Q: The target is a DUF4019 domain-containing protein from Gammaproteobacteria: MRHASVVMCLFLAAAPLTSLAQQTATPRPATPAPRPAPAAQPGQPALTPAQQAELAKQNAEMIQAAQKVLQMVDAGQLPQLWDGASVVAKRAVTRENFANQIGAQRKRLGAVAGRGQAAVTRVRYNAGASVPEGLYVNVSFPTRFANAPQPVRELVSFRLDEDKVWRLAGYSLPDAK

The starting minibinder is: PLGIVFQIYDKFQKALSSGASAEEFERMLRELYEELKREYGENAEEVEEEFKRLAKEFLEEFKKRQ

Predicted complex (target, then binder):
Amino acid sequence: MRHASVVMCLFLAAAPLTSLAQQTATPRPATPAPRPAPAAQPGQPALTPAQQAELAKQNAEMIQAAQKVLQMVDAGQLPQLWDGASVVAKRAVTRENFANQIGAQRKRLGAVAGRGQAAVTRVRYNAGASVPEGLYVNVSFPTRFANAPQPVRELVSFRLDEDKVWRLAGYSLPDAK
Amino acid sequence: PLGIVFQIYDKFQKALSSGASAEEFERMLRELYEELKREYGENAEEVEEEFKRLAKEFLEEFKKRQ
Repeated sequence: MRHASVVMCLFLAAAPLTSLAQQTATPRPATPAPRPAPAAQPGQPALTPAQQAELAKQNAEMIQAAQKVLQMVDAGQLPQLWDGASVVAKRAVTRENFANQIGAQRKRLGAVAGRGQAAVTRVRYNAGASVPEGLYVNVSFPTRFANAPQPVRELVSFRLDEDKVWRLAGYSLPDAK
Repeated sequence: PLGIVFQIYDKFQKALSSGASAEEFERMLRELYEELKREYGENAEEVEEEFKRLAKEFLEEFKKRQ
């Protein structure tokens, strides 16, 4: 039962892999020039200032939603969190397993000591993928836990369901040891 | 729009922190439902089942904490 993050990571692995593919393991002289958001891909028009403002607003709204998910996780409201989840999450894990697996992980990690800056990514899965098709928004936080020596990435995923509502698709700790 | 579970959770936390009774929390949930009906307009029936199910679960949890 300690592999609940494995189930949730299936929904999230593609987004991190896309980002990591840009950073390949080759030893490049990558000067530490931080890049806030990925630059527009070749062949796509650059975002206008109005589009950038709308994206930033959307990101802020999704971060706020993710923070409420984290508040519910911190408070142990895991059955209630599952009750509001997307159908894709409900088909992937039972209410009981969702609550028990996340609860056990969080009990082992202990109290939250702090959370750093959120990062938002977007990914679309097509029919036939290992993750149910749809548009996903992934919000990750570097979180310090009382019983962990290093920050642990908390990953909250949302799916735009068929009724156009963003619902929880997953909560995972992909880097927890 | 975001799933309604988050708006219900906001009311749940406010009710707990203010020391509300279960009856007061139930009233807060009915008021939230009326607000959501105005927001969703003709789509209000689509959210009604979800709201009632979630509100029941949160009300039961609230009573346990009393």

A: All structures and binding changes discussed here are computed predictions, unconfirmed by measurement.

Q: The first candidate is p.Arg53Tyr. Arg53, in the binder's third helix, sits near the target's Lys90, which is also positive. Is the variant expected to keep, gain or lose binding?

A: It is likely to gain binding, and becomes the parent sequence. Tyr53 rests against the target's Asp83 and hydrogen-bonds to it. Both the added contact and the relief of charge repulsion plausibly help.

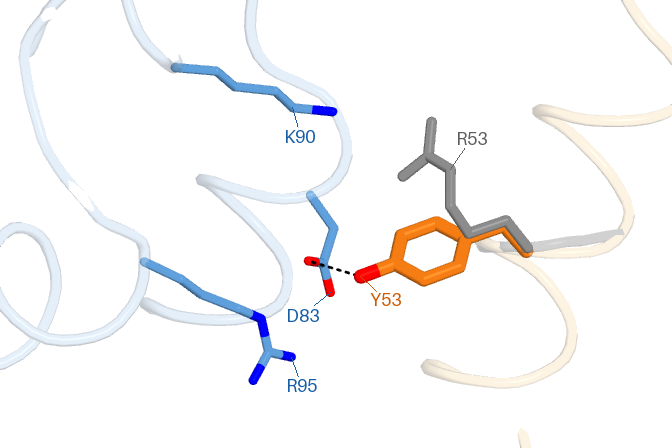
The p.Arg53Tyr site, with the old side chain in gray, the new one in orange, and target residues Asp83, Lys90 and Arg95 in blue. Throughout, dashed lines are the polar contacts of just the one model drawn; only those that persist from model to model count as bonds in the text.

Q: Ile8, in the binder's first helix, has no consistent target contact. How would p.Ile8Leu change engagement?

A: It is predicted to weaken engagement and is dropped. Leu8 also lacks a lasting contact, while binder Tyr9 and Leu54 gain packing against target Gln77 and Gly84, respectively. These contacts don't explain the loss.

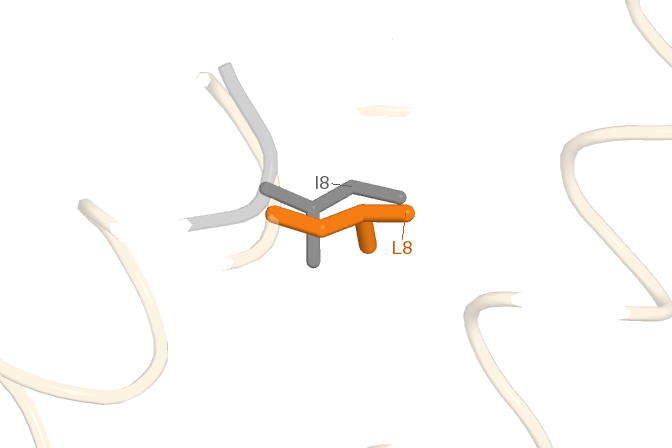
The p.Ile8Leu site, with no target residue near enough to draw.

Q: Leu54, in the binder's third helix, lies against target Asp83. What happens to binding with p.Leu54Tyr?

A: It likely falls sharply, so Leu54 stays. The variant cannot be placed reliably on the target, perhaps because there is too little room for an aromatic ring.

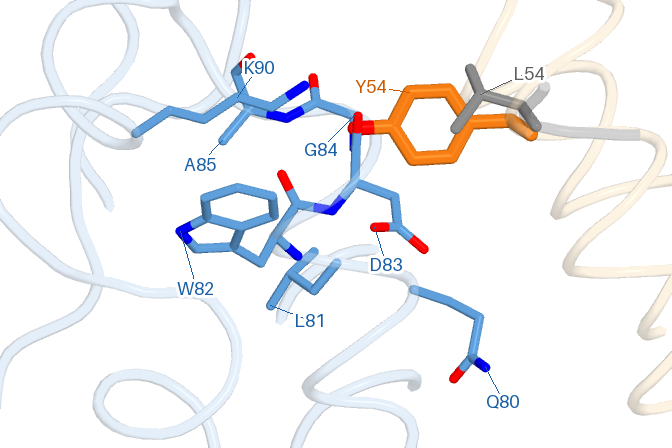
The p.Leu54Tyr variant overlaid on the parent's pose, near target residues including Gln80, Asp83 and Gly84.

Q: Phe12, in the binder's first helix, leans on target Gln77. Should p.Phe12His keep, gain or lose binding?

A: It is likely to lose binding and is set aside. His12 only grazes Gln77, suggesting that the smaller, more polar ring covers this spot less well.

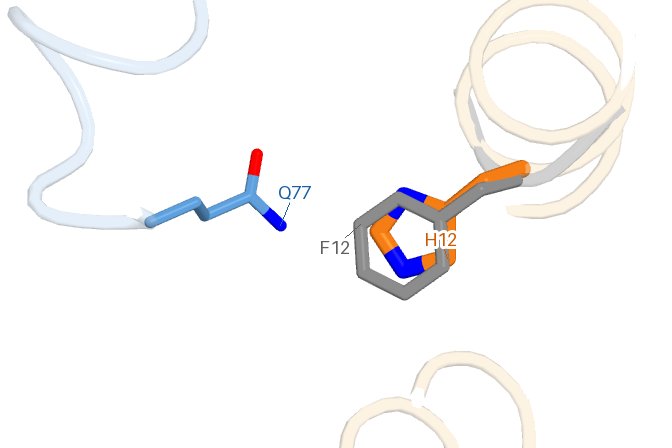
The p.Phe12His site beside target Gln77.

Q: The binder's Tyr53 has both packing and a hydrogen bond with target Asp83. How would p.Tyr53Lys change engagement?

A: Predicted engagement weakens greatly, so tyrosine remains. Lys53 finds no stable partner, although binder Leu54 gains contact with target Gly84. The mutation probably suffers from giving up Asp83 while returning a positive charge near the target's Lys90.

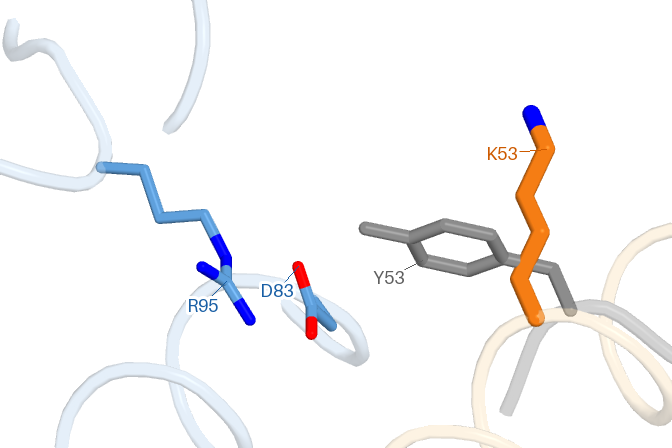
The p.Tyr53Lys site with target Asp83 and Arg95.

Q: What happens to binding when p.Tyr53Asn replaces that same ring on Asp83 with a small, neutral amide?

A: It likely goes down, and the parent sequence stands. Asn53 holds no steady contact, and binder Phe12 loses target Gln77, though binder Tyr40 and Leu54 now meet target Val165 and Gly84, respectively. Neutrality alone seems insufficient, as asparagine may be too short and polar to pack here.

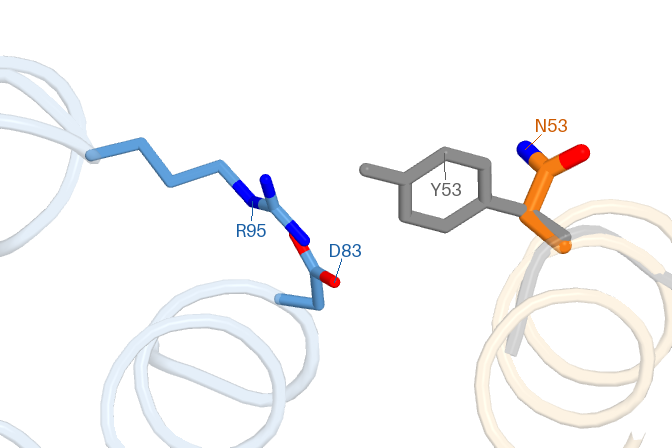
The p.Tyr53Asn site with target Asp83 and Arg95.

Q: Pro1, in the binder's opening loop, makes a backbone-to-backbone hydrogen bond with target Trp166. Is p.Pro1Trp expected to keep, gain or lose binding?

A: It is expected to lose a great deal and is discarded. No dependable bound arrangement emerges. The bulky indole may prevent the two backbones from approaching closely.

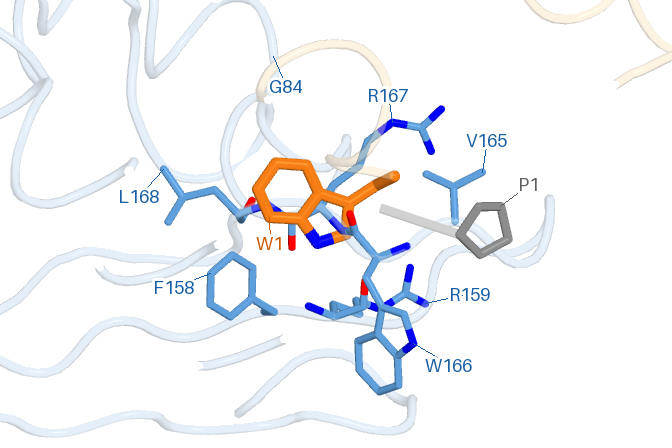
The p.Pro1Trp variant overlaid on the parent's pose, near target residues including Val165, Trp166 and Arg167.

Q: Tyr9, in the binder's first helix, nestles against target Lys68, Gln71 and Met72 and hydrogen-bonds to Gln71. How would p.Tyr9Phe change engagement?

A: Modelled engagement becomes far weaker, so Tyr9 stays. The binder's placement is now uncertain. Since only the hydroxyl is removed, its bond to Gln71 appears important.

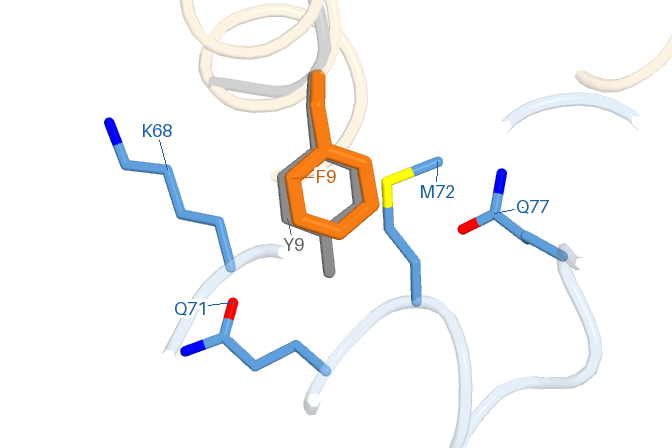
The p.Tyr9Phe variant overlaid on the parent's pose, with target Lys68, Gln71, Met72 and Gln77.

Q: What happens to binding if p.Tyr9Leu offers that same target patch an aliphatic side chain?

A: It likely drops steeply, and the parent sequence is retained. Again there is no convincing placement. Leucine's side chain cannot hydrogen-bond to Gln71, and hydrophobic character alone seems not to satisfy this site.

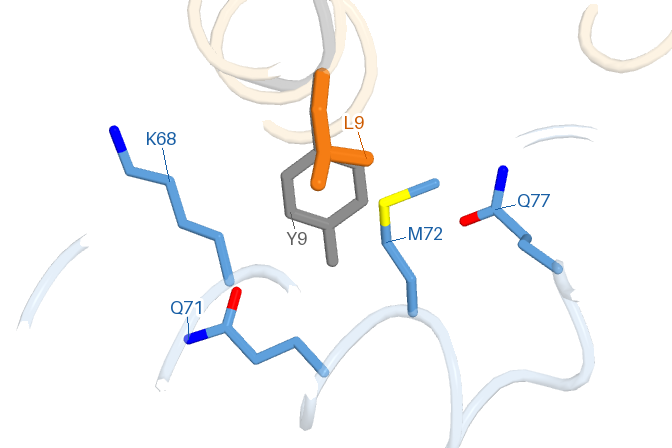
The p.Tyr9Leu variant overlaid on the parent's pose, with target Lys68, Gln71, Met72 and Gln77.

Q: Glu46, in the binder's third helix, has no regular partner on the target. Should p.Glu46Lys keep, gain or lose binding?

A: It is likely to gain binding, and joins Tyr53 in the parent sequence. Lys46 has no regular partner either, so direct contacts leave the gain unexplained. Longer-range electrostatics or an effect on the binder's own helix could contribute.

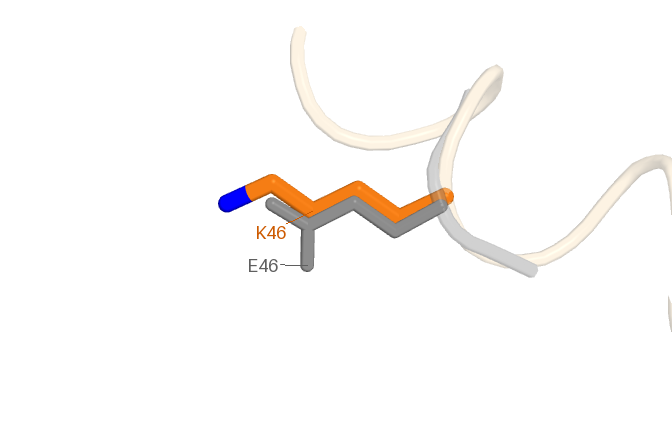
The p.Glu46Lys site, with no target residue near enough to draw.

Q: Leu2, in the binder's opening loop, touches target Met62 and Ala65. How would p.Leu2Met change engagement?

A: It leaves predicted engagement about the same, so Leu2 stays. Met2 keeps those contacts and also reaches target Phe158 and Trp166. The cost of ordering a more flexible side chain may offset the extra packing.

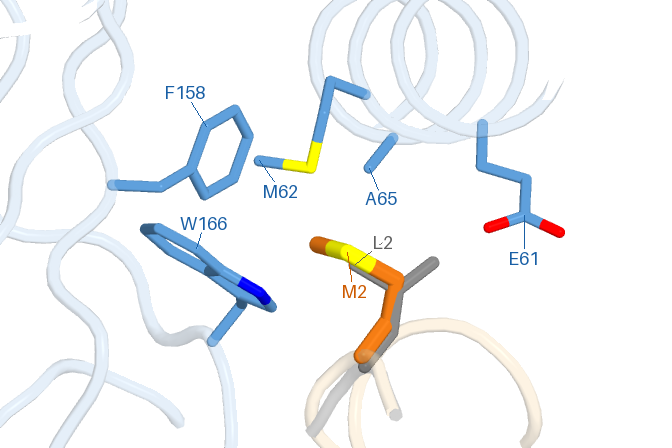
The p.Leu2Met site with target Glu61, Met62, Ala65, Phe158 and Trp166.

Q: What happens to binding with p.Tyr53Ile, which replaces the ring and hydroxyl that meet target Asp83?

A: It likely stays roughly level, and tyrosine is kept. Ile53 packs against Asp83 without the hydrogen bond. Elsewhere, binder Leu54 gains target Gly84, binder Glu61 loses target Gln80, and binder Arg65 loses its hydrogen bond to the target's Ala75 backbone. Taken with arginine, lysine and asparagine, this suggests that packing on Asp83 matters more than bonding to it.

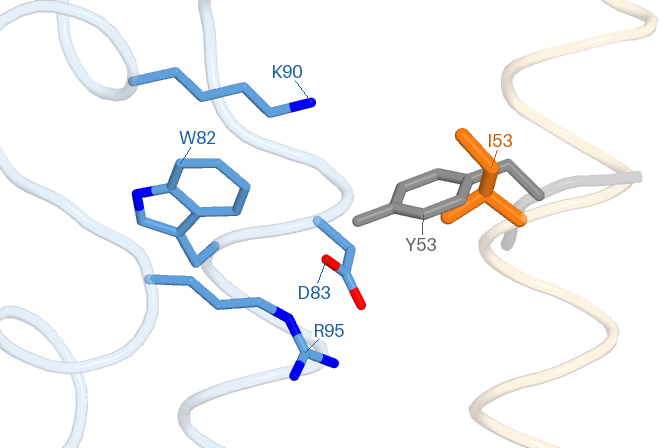
The p.Tyr53Ile site with target Trp82, Asp83, Lys90 and Arg95.

Q: The mutation p.Pro1Phe alters the binder residue whose backbone pairs with target Trp166. Is it expected to keep, gain or lose binding?

A: A large loss is expected, so Pro1 remains. As with tryptophan, no trustworthy complex is predicted, which supports the idea that large rings fit poorly here.

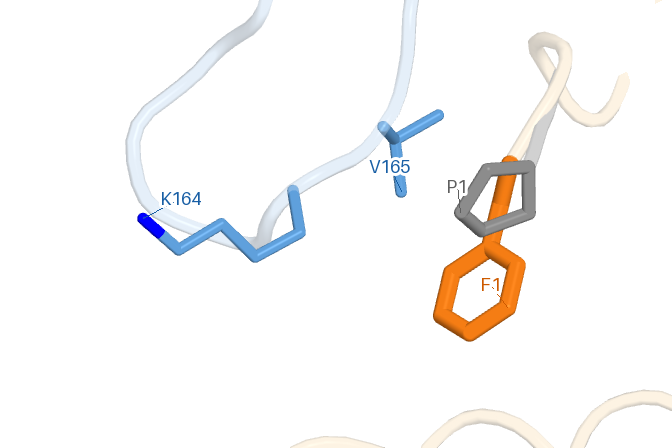
The p.Pro1Phe site with target Lys164 and Val165.

Q: Glu57, in the binder's third helix, forms a salt bridge with target Arg95 but also presses against the target's negative Asp83. How would p.Glu57Ser change engagement?

A: It is predicted to strengthen engagement and enters the parent sequence. Ser57 hydrogen-bonds to target Gln80 and Asp83. Replacing a repelling carboxylate with a small hydrogen-bond donor apparently outweighs losing the salt bridge.

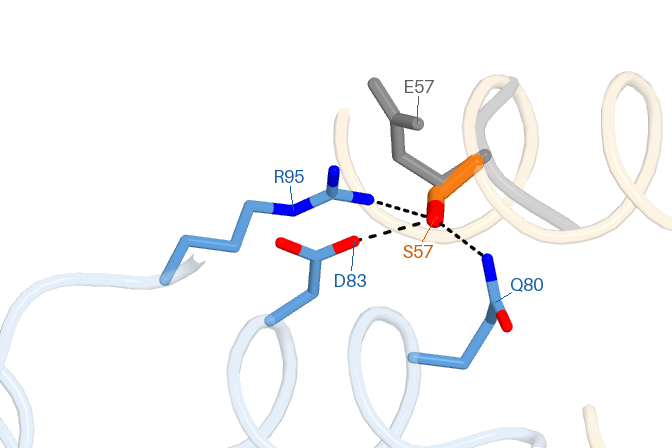
The p.Glu57Ser site with target Gln80, Asp83 and Arg95.

Q: What happens to binding with p.Pro1Ser, at the binder's backbone link to target Trp166?

A: It likely changes little, and proline is retained. Ser1 preserves that link and adds a backbone hydrogen bond with target Lys164. A small residue seems sufficient to allow the pairing, with no evident benefit from the extra bond.

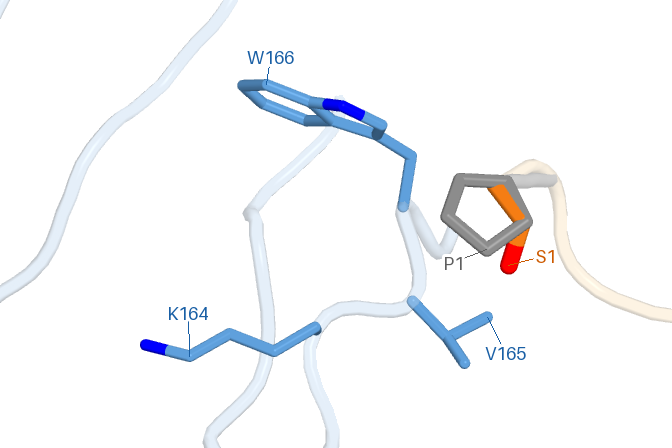
The p.Pro1Ser site with target Lys164, Val165 and Trp166.

Q: Binder Tyr9 still sits against target Lys68, Gln71 and Met72, bonded to Gln71. Should p.Tyr9Lys keep, gain or lose binding?

A: It is likely to lose binding and is not adopted. Lys9 keeps the same partners and the hydrogen bond, which may be why it fares better than phenylalanine or leucine. The contacts alone don't explain the loss, but a flexible, positive chain beside target Lys68 could be costly.

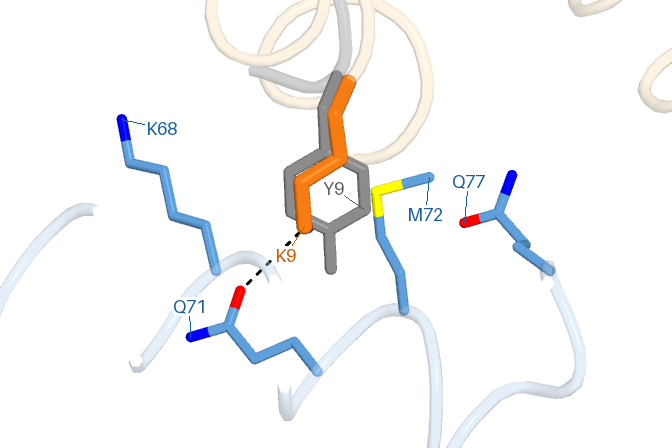
The p.Tyr9Lys site with target Lys68, Gln71, Met72 and Gln77.

Q: Which candidate is best overall?

A: The one carrying p.Glu46Lys/p.Arg53Tyr/p.Glu57Ser is predicted to bind far better than the starting design, with a confidently modelled interface. Its sequence is: PLGIVFQIYDKFQKALSSGASAEEFERMLRELYEELKREYGENAEKVEEEFKYLAKSFLEEFKKRQ

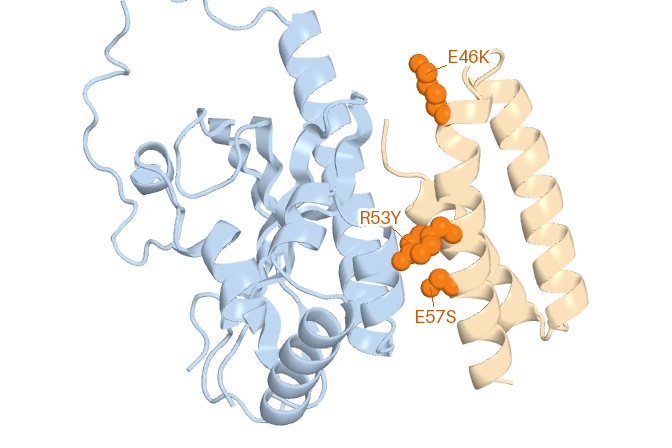
The final complex, with the target in pale blue, the binder in pale orange, and the p.Glu46Lys/p.Arg53Tyr/p.Glu57Ser side chains as orange spheres.

Q: What does this target want from a binder?

A: In the binder's opening loop, the predictions favor a small residue at position 1, proline or serine, whose backbone joins that of Gly3 in pairing with target Trp166. Either leucine or methionine suits position 2.

In the first helix, they favor Tyr9, which combines packing with a hydrogen bond to target Gln71, and Phe12 against target Gln77. Binder Phe6 also packs among target Ala65, Lys68, Val69 and Phe158, and binder Asp10 forms a salt bridge with that lysine, though neither position is varied.

In the third helix, they favor uncharged side chains around target Asp83: tyrosine or isoleucine packing at 53, leucine at 54 and a hydrogen-bonding serine at 57. Lysine is preferred to glutamate at 46, for unclear reasons. Binder Glu50 pairs with target Arg167, and binder Phe58 covers target Met72 and Gln80, but their importance is untested.

The predictions argue against large rings at 1, tyrosine at 54, histidine at 12, a positive or short polar side chain at 53, glutamate at 57, and giving up either the hydroxyl or the ring at 9.